The starting design was an 87-residue minibinder set against a phosphoesterase from Oscillospiraceae incertae sedis. It sat with its second and third helices across a target surface made of strands, their adjoining loops and part of a helix.

Target sequence: MDTFRIVVISDTHKDFLSLRKIAERHMQNADLFIHLGDLEEDVKKLKALYPNLPVRQVRGNCDFGSKLKTVDTVEVGGVKIFFCHGHTMMVGSGTGLLEQAAREAGCKIALFGHTHVSCCRYQEGLYVMNPGSPAQPRDGRRSYGIIDITPSGTLPYVVKLDP

Starting binder sequence: MIIRASRNEVEIELDLPGRGVKRFELEVDESKAEALKSGLEALKEEGSKEEVDAMIRAALESGNYKSLIYSLAQRVGVEVREVRRLN

Predicted complex (target, then binder):
């Protein structure tokens, strides 16, 4: 049985240095990076430095003209993950639409960004996580997320960064 | 965190806030036990503190202490065949 690590980052807003530091911290041990949007441009720079980095992306509200999907899913270690930026799900007003869509897609984890406010909670078999922003936090602390999928269960959590 | 390594096993002792001391035995390839010990020791450094604290908080909230141990080993990059709780 294997353990898988997913690093979840959102709302980097041209702070490439912060994105790069998080990526470099985890790239030796992470199986996947998920970037939830705002901005696709930051990920393009990251891939220019590390072309083999496994990254999945979705479009944020500030990614004008992007061809990325607004919603996507991925399965890692038998766990299906729903991810979006959240602007199309009105997450600023609550996560009900996100949760409904994730459950209908058979997912055990739902990821969103957009609000720049981190959270991680578990309700009725579904983890819901916002990694916050490593660049422009609205809850006072820069952050990103990690999902560890292990033989003993799934452990999603938010890592706070010091200013 | 107290860590001991012997051949194909690594033993971890964690003092978890409000939960007391938990002890675990990790079964690993014999060639990897010292590398796992050294990597876990390195995670005690200030640069890793926020990440390790976040793992611990998640484990306390969920009660999933074996997942915490697997997460720590994954962070070090050493594959663990099995985690056993000793207490």

Every structure and binding effect described here was computed, and none was measured.

On the binder's helix 2, E50 formed a salt bridge with target R141, and E51 paired with target R5 and R25. Binder A54, M55 and A58 lay against target Y157 and its hydrophobic neighbours. Helix 3 ran past the target's D148 to G153 stretch and reached target T3, R5 and N29. Each round tested one replacement against the reference, meaning the best design up to that point.

Round 1 tried Y70→W in helix 3, and predicted binding was essentially unchanged. The tyrosine had rested on target T150, P151 and S152. Tryptophan kept T150 and P151, hydrogen-bonded to S152 and extended to target M1 and T3. Elsewhere, binder E51 lost target V159, Q74 lost its bond to target N29, and R75 came off target R5. The larger ring was accommodated, but those losses may have offset its reach. The starting design remained the reference.

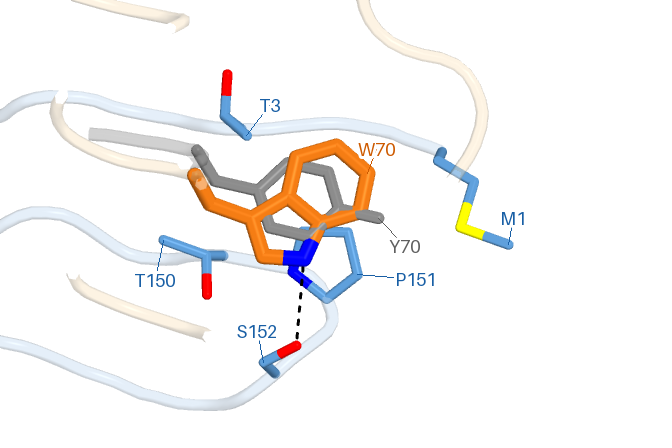
Y70→W beside target M1, T3, T150, P151 and S152, with the old side chain in gray, the new one in orange and target residues in blue. Dashes in these pictures mark polar contacts in a single prediction; the text follows the consensus of the predictions, so the two can differ.

Once Q74→N was introduced in round 2, the design became a tighter binder in the prediction. Glutamine, on helix 3, had lain against target T3 and R5 and hydrogen-bonded to the backbone of target N29. The shorter asparagine kept only T3, and binder R75 stopped resting on target R5. Since contacts were only lost, they did not explain the gain. N74 was carried forward.

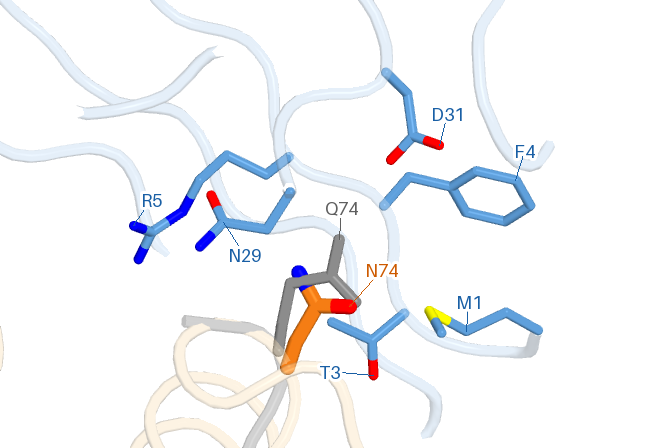
Q74→N with target T3, F4, R5, N29 and D31.

The M55→Y variant of round 3 was expected to bind far less tightly than the reference. Methionine, on helix 2, had leaned on target Y157, whereas the tyrosine variant could not be placed reliably on the target. A rigid ring probably did not fit a space that a slender, flexible chain had filled. M55 stayed.

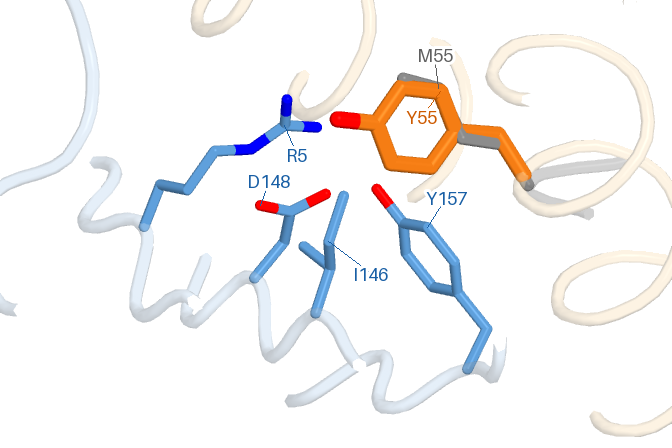
M55→Y laid onto the reference's pose, with target R5, I146, D148 and Y157.

In round 4, R19→E left the binder predicted to stick just as before. The position lay on the binder's third strand, and neither residue made lasting contact with the target. Reversing a charge away from the interface apparently mattered little, and the reference was kept.

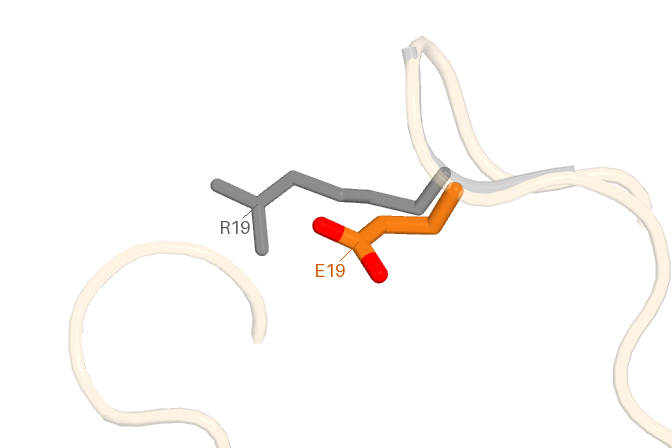
R19→E, with no target residue near enough to be drawn.

Judged against the reference, the modelled hold of round 5's M55→I variant was much looser. Isoleucine still met target Y157, as methionine had, but binder E51 lost its salt bridge to target R25. A side chain branched next to the backbone may have shifted how helix 2 sat. Together with the tyrosine result, this suggested that the site needed methionine's shape as well as its hydrophobicity. The replacement was dropped.

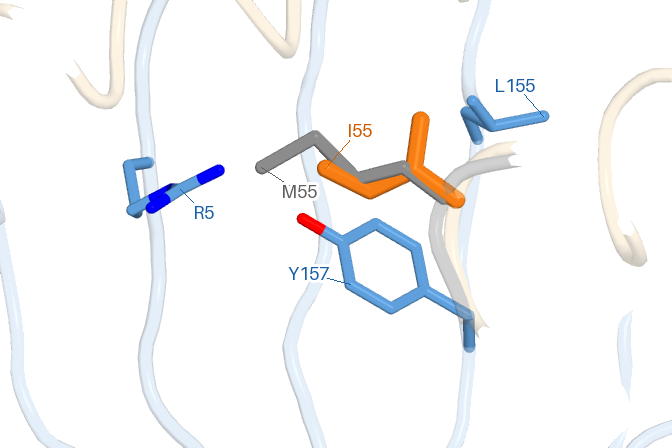
M55→I with target R5, L155 and Y157.

For Y70→N in round 6, the computed change in binding was a large decrease. The ring that had covered target T150, P151 and S152 gave way to a small amide, and no dependable complex emerged. Because tryptophan had been tolerated, the likely cause was the loss of nonpolar surface against this loop. Y70 was retained.

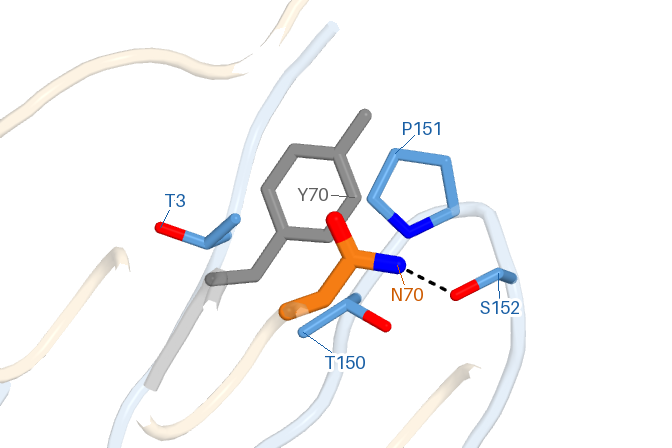
Y70→N with target T3, T150, P151 and S152.

With S67→A in place in round 7, the design became a stronger predicted binder. The serine, on helix 3, had hydrogen-bonded to target T150 and the backbone of target G153. Alanine only grazed those residues, along with target S152 and L155. Hydrogen bonds at an interface must repay the cost of shedding water, and the serine's may not have done so. Alanine also favors a helix. This variant, carrying A67 and N74, became the reference.

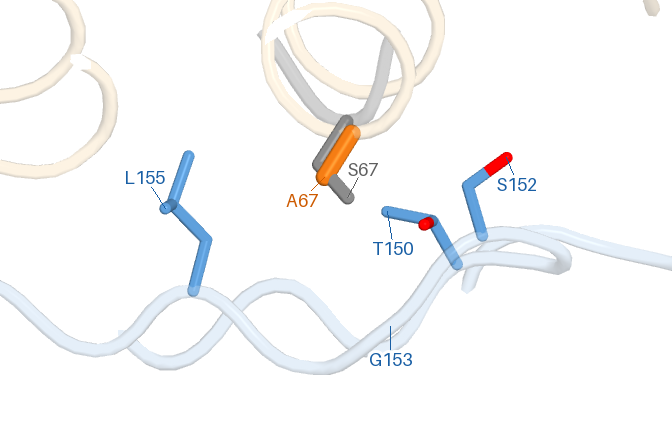
S67→A with target T150, S152, G153 and L155.

Round 8's A67→E variant was expected to bind much less tightly than the new reference. Alanine's light touch on the target loop was exchanged for a longer, charged side chain, and the binder found no convincing position. Glutamate probably crowded the loop and brought a negative charge toward target D148. A67 stayed.

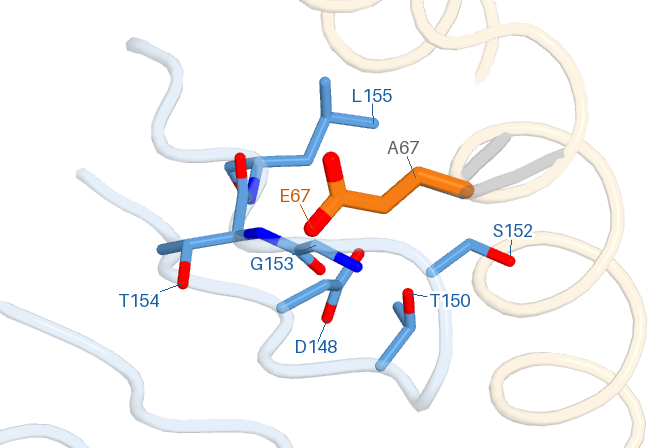
A67→E laid onto the reference's pose, with target D148, T150, S152, G153 and L155.

In round 9, G47→Y made the binder stick far less tightly in the model. The glycine, in the loop before helix 2, had hydrogen-bonded through its backbone to target R25. Tyrosine made no persistent contact, and the salt bridges from binder E50 to target R141 and from binder E51 to target R25 disappeared. Glycine permits backbone angles that other residues resist, so the loop may have needed it to position those glutamates. G47 was kept.

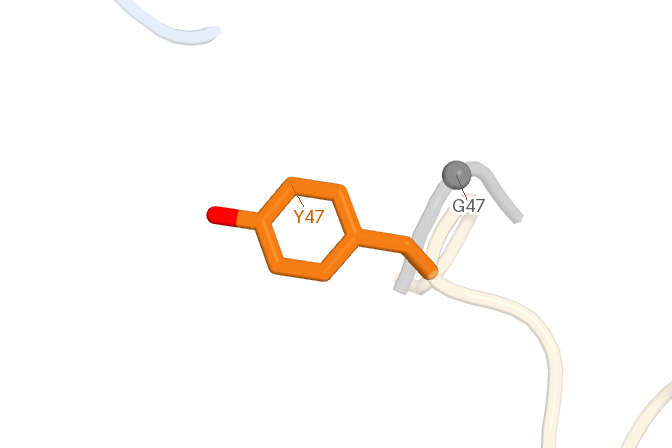
G47→Y, with no target residue close enough to appear.

Compared with the reference, the N74→K variant of round 10 had a firmer predicted hold. Asparagine had touched target T3 and bonded through its own backbone to target N29. Lysine lay along target T3, F4 and R5, hydrogen-bonded to the T3 backbone and formed a salt bridge with target D31. Binder R75 also settled back onto target R5. Length alone had not served glutamine well, so the positive charge reaching D31 was the likelier advantage. The design with A67 and K74 became the reference.

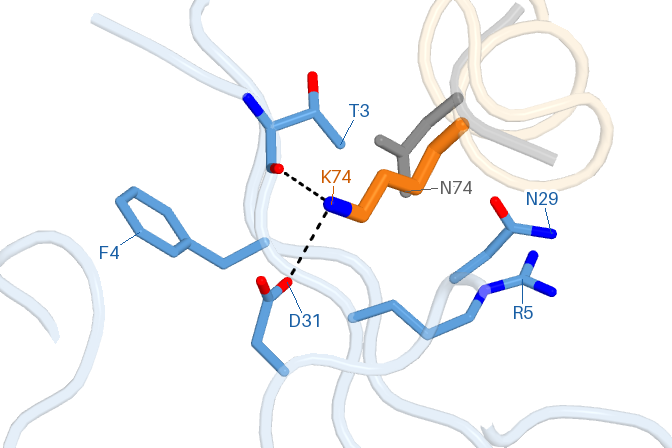
N74→K with target T3, F4, R5, N29 and D31.

Round 11 tested Y70→L, for which the computed change in binding was negligible. Leucine kept target T150 and picked up target M1, but gave up the tyrosine's contacts with P151 and S152. Binder A67 now met target S152 and E50 met target K160, while A58 left target L155. With tyrosine, tryptophan and leucine all tolerated and asparagine not, the position seemed to need hydrophobic bulk, aromatic or otherwise. The reference was unchanged.

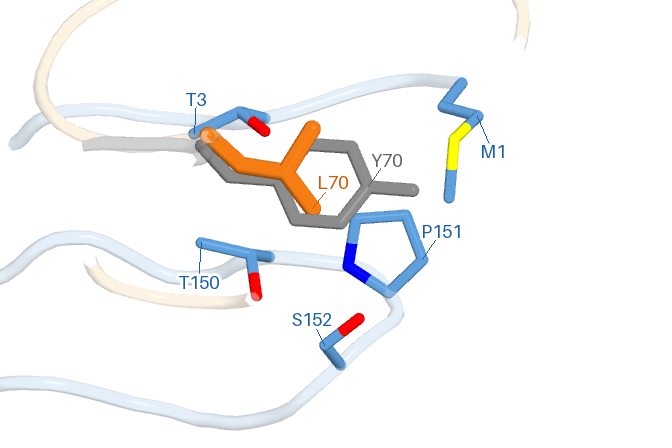
Y70→L with target M1, T3, T150, P151 and S152.

Once S71→R was made in round 12, the design became a much weaker binder by prediction. The serine, on helix 3, had sat against target D148 and hydrogen-bonded to it. Arginine formed a salt bridge with D148 but also pressed against the like-charged target R5. Helix 3 and the loop before it gained contacts with target T150 and S152, while binder E50 and E51 lost their bridges to target R141 and R25. The bulky side chain may have tilted the binder at the expense of helix 2. S71 stayed.

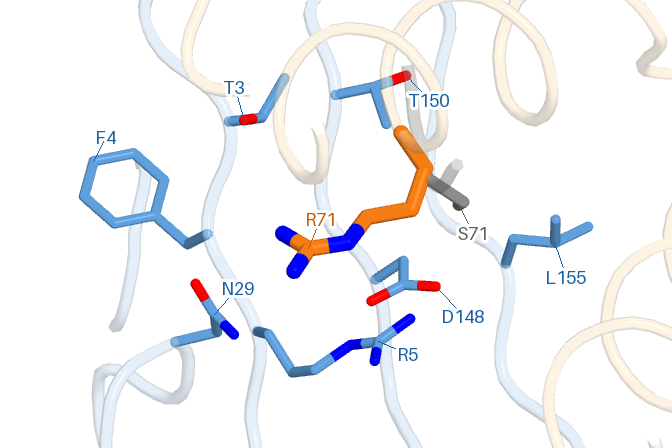
S71→R with target T3, R5, D148, T150 and L155.

The A54→L variant of round 13 was expected to bind less tightly than the reference. Alanine, on helix 2, had fitted against target Y157 and V159, but leucine reached only V159. Binder A58 also lost Y157, and E51 exchanged its contacts with target I146 and V159 for a hydrogen bond to Y157. The extra bulk probably held the helix away from the target's strand, and A54 was retained.

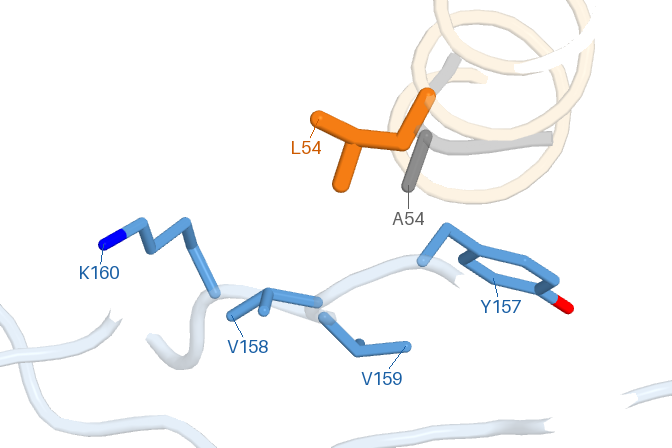
A54→L with target Y157, V158, V159 and K160.

In round 14, N64→D left the binder sticking about as well as before in the model. Asparagine, in the loop before helix 3, had hydrogen-bonded to the backbone of target S152. The similarly sized aspartate also bonded to S152 and rested against it, while binder E50 gained target K160. Either short polar residue seemed adequate, and the reference kept N64.

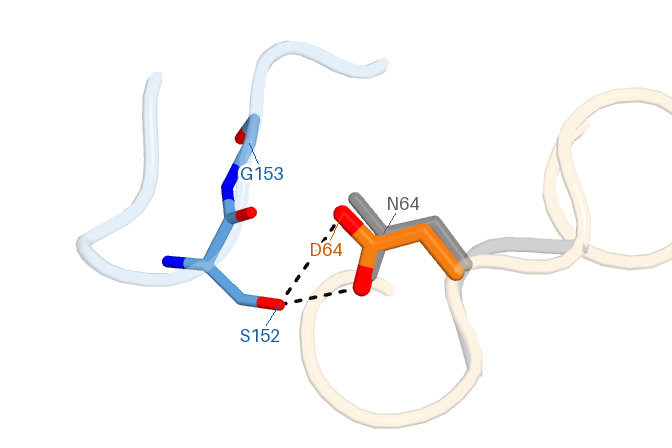
N64→D with target S152 and G153.

Set against the reference, the predicted hold of round 15's R75→Q variant was neither firmer nor looser. Arginine, on helix 3, had rested on target R5, with its charge close to both R5 and target R25. Glutamine removed that repulsion, hydrogen-bonded to R5 and kept the backbone bond to target N29. However, binder E51 lost its salt bridge with R5 and its contact with target I146, moving against target R25 and H26. The gains and losses may have cancelled, and R75 stayed.

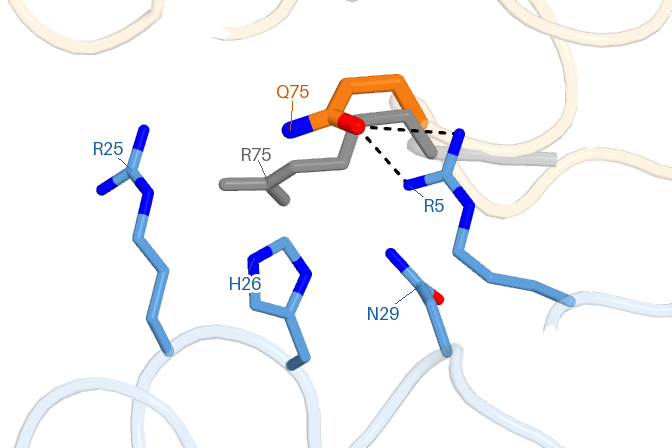
R75→Q with target R5, R25, H26 and N29.

For R75→Y in round 16, the computed change in binding was a decrease. Tyrosine also removed the like charge, while keeping the contact with target R5 and the backbone bond to N29. Binder E51 again lost target R5 and I146, though it gained a hydrogen bond to target Y144, and this time E50 lost target R141 too. A rigid ring may have disturbed the nearby ion pairs more than flexible glutamine did. The replacement was not kept.

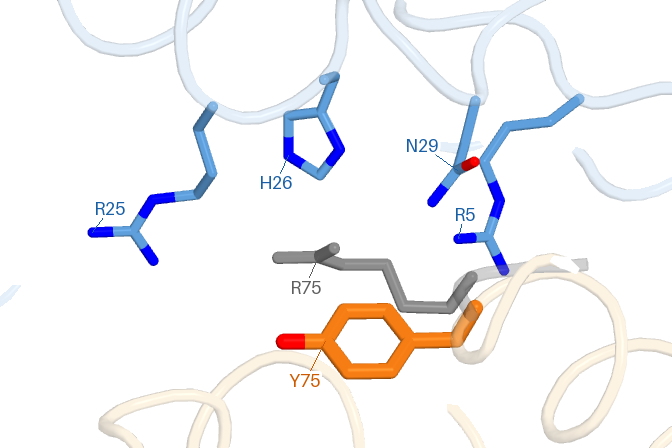
R75→Y with target R5, R25, H26 and N29.

After E51→Q was introduced in round 17, the design became a far weaker predicted binder. Glutamate had bridged target R5 and R25 while lying on target I146 and V159, and of these glutamine kept only V159. Binder A54 and A58 lost target V159 and Y157 respectively, and K74 shifted from target F4 toward N29. Since the two side chains are nearly the same size, the negative charge was very likely what mattered. E51 stayed.

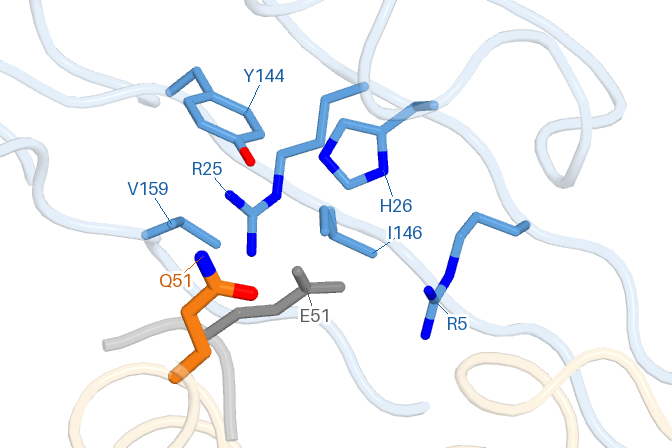
E51→Q with target R5, R25, H26, Y144, I146 and V159.

Round 18's S71→K variant was expected to bind far less tightly than the reference. Serine's close hydrogen bond to target D148 was traded for a long cationic chain, and no reliable arrangement of the complex was found. As with arginine, there was probably too little room, and target R5 was too near. S71 was kept.

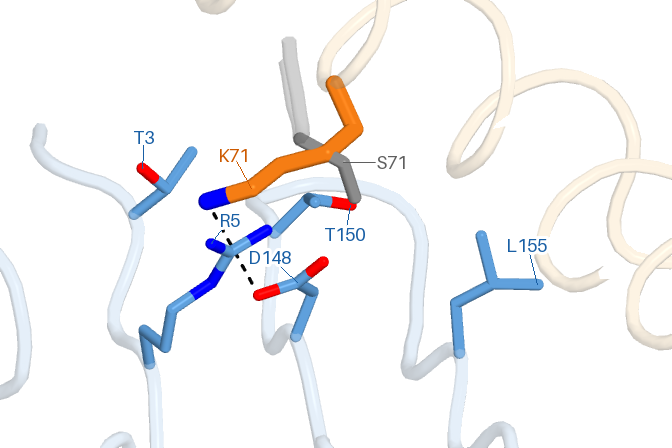
S71→K with target T3, R5, D148, T150 and L155.

The best design overall was the one from round 10, which differed from the start by S67→A/Q74→K. It was predicted to bind far better than the starting design, with a confidently modelled interface.

Final binder sequence: MIIRASRNEVEIELDLPGRGVKRFELEVDESKAEALKSGLEALKEEGSKEEVDAMIRAALESGNYKALIYSLAKRVGVEVREVRRLN

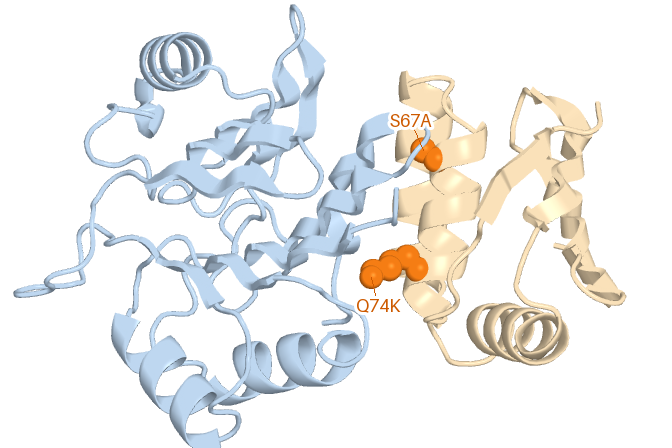
The whole final complex, with the target in pale blue, the binder in pale orange and the side chains that differ from the start as orange spheres.

Taken together, the predictions favored a binder that matched this target's charges and fitted closely against its strands. On helix 2, they favored a negative charge at 51 for target R5 and R25, a small residue at 54, and methionine at 55 against target Y157, with glycine at 47 in the preceding loop. Binder E50 was never replaced, but several designs predicted to be weaker lost its bridge to target R141. On helix 3, they favored alanine at 67, a sizeable hydrophobic residue at 70 against target T150, serine at 71 for target D148, and lysine at 74 to reach target D31. Position 64 accepted asparagine or aspartate, and 75 accepted arginine or glutamine.

The predictions disfavored neutralizing E51, putting a small polar residue at 70, adding bulk at 47 or 54, and placing tyrosine or isoleucine at 55 or tyrosine at 75. They also disfavored long charged side chains at 67 and 71, even when one formed a new salt bridge.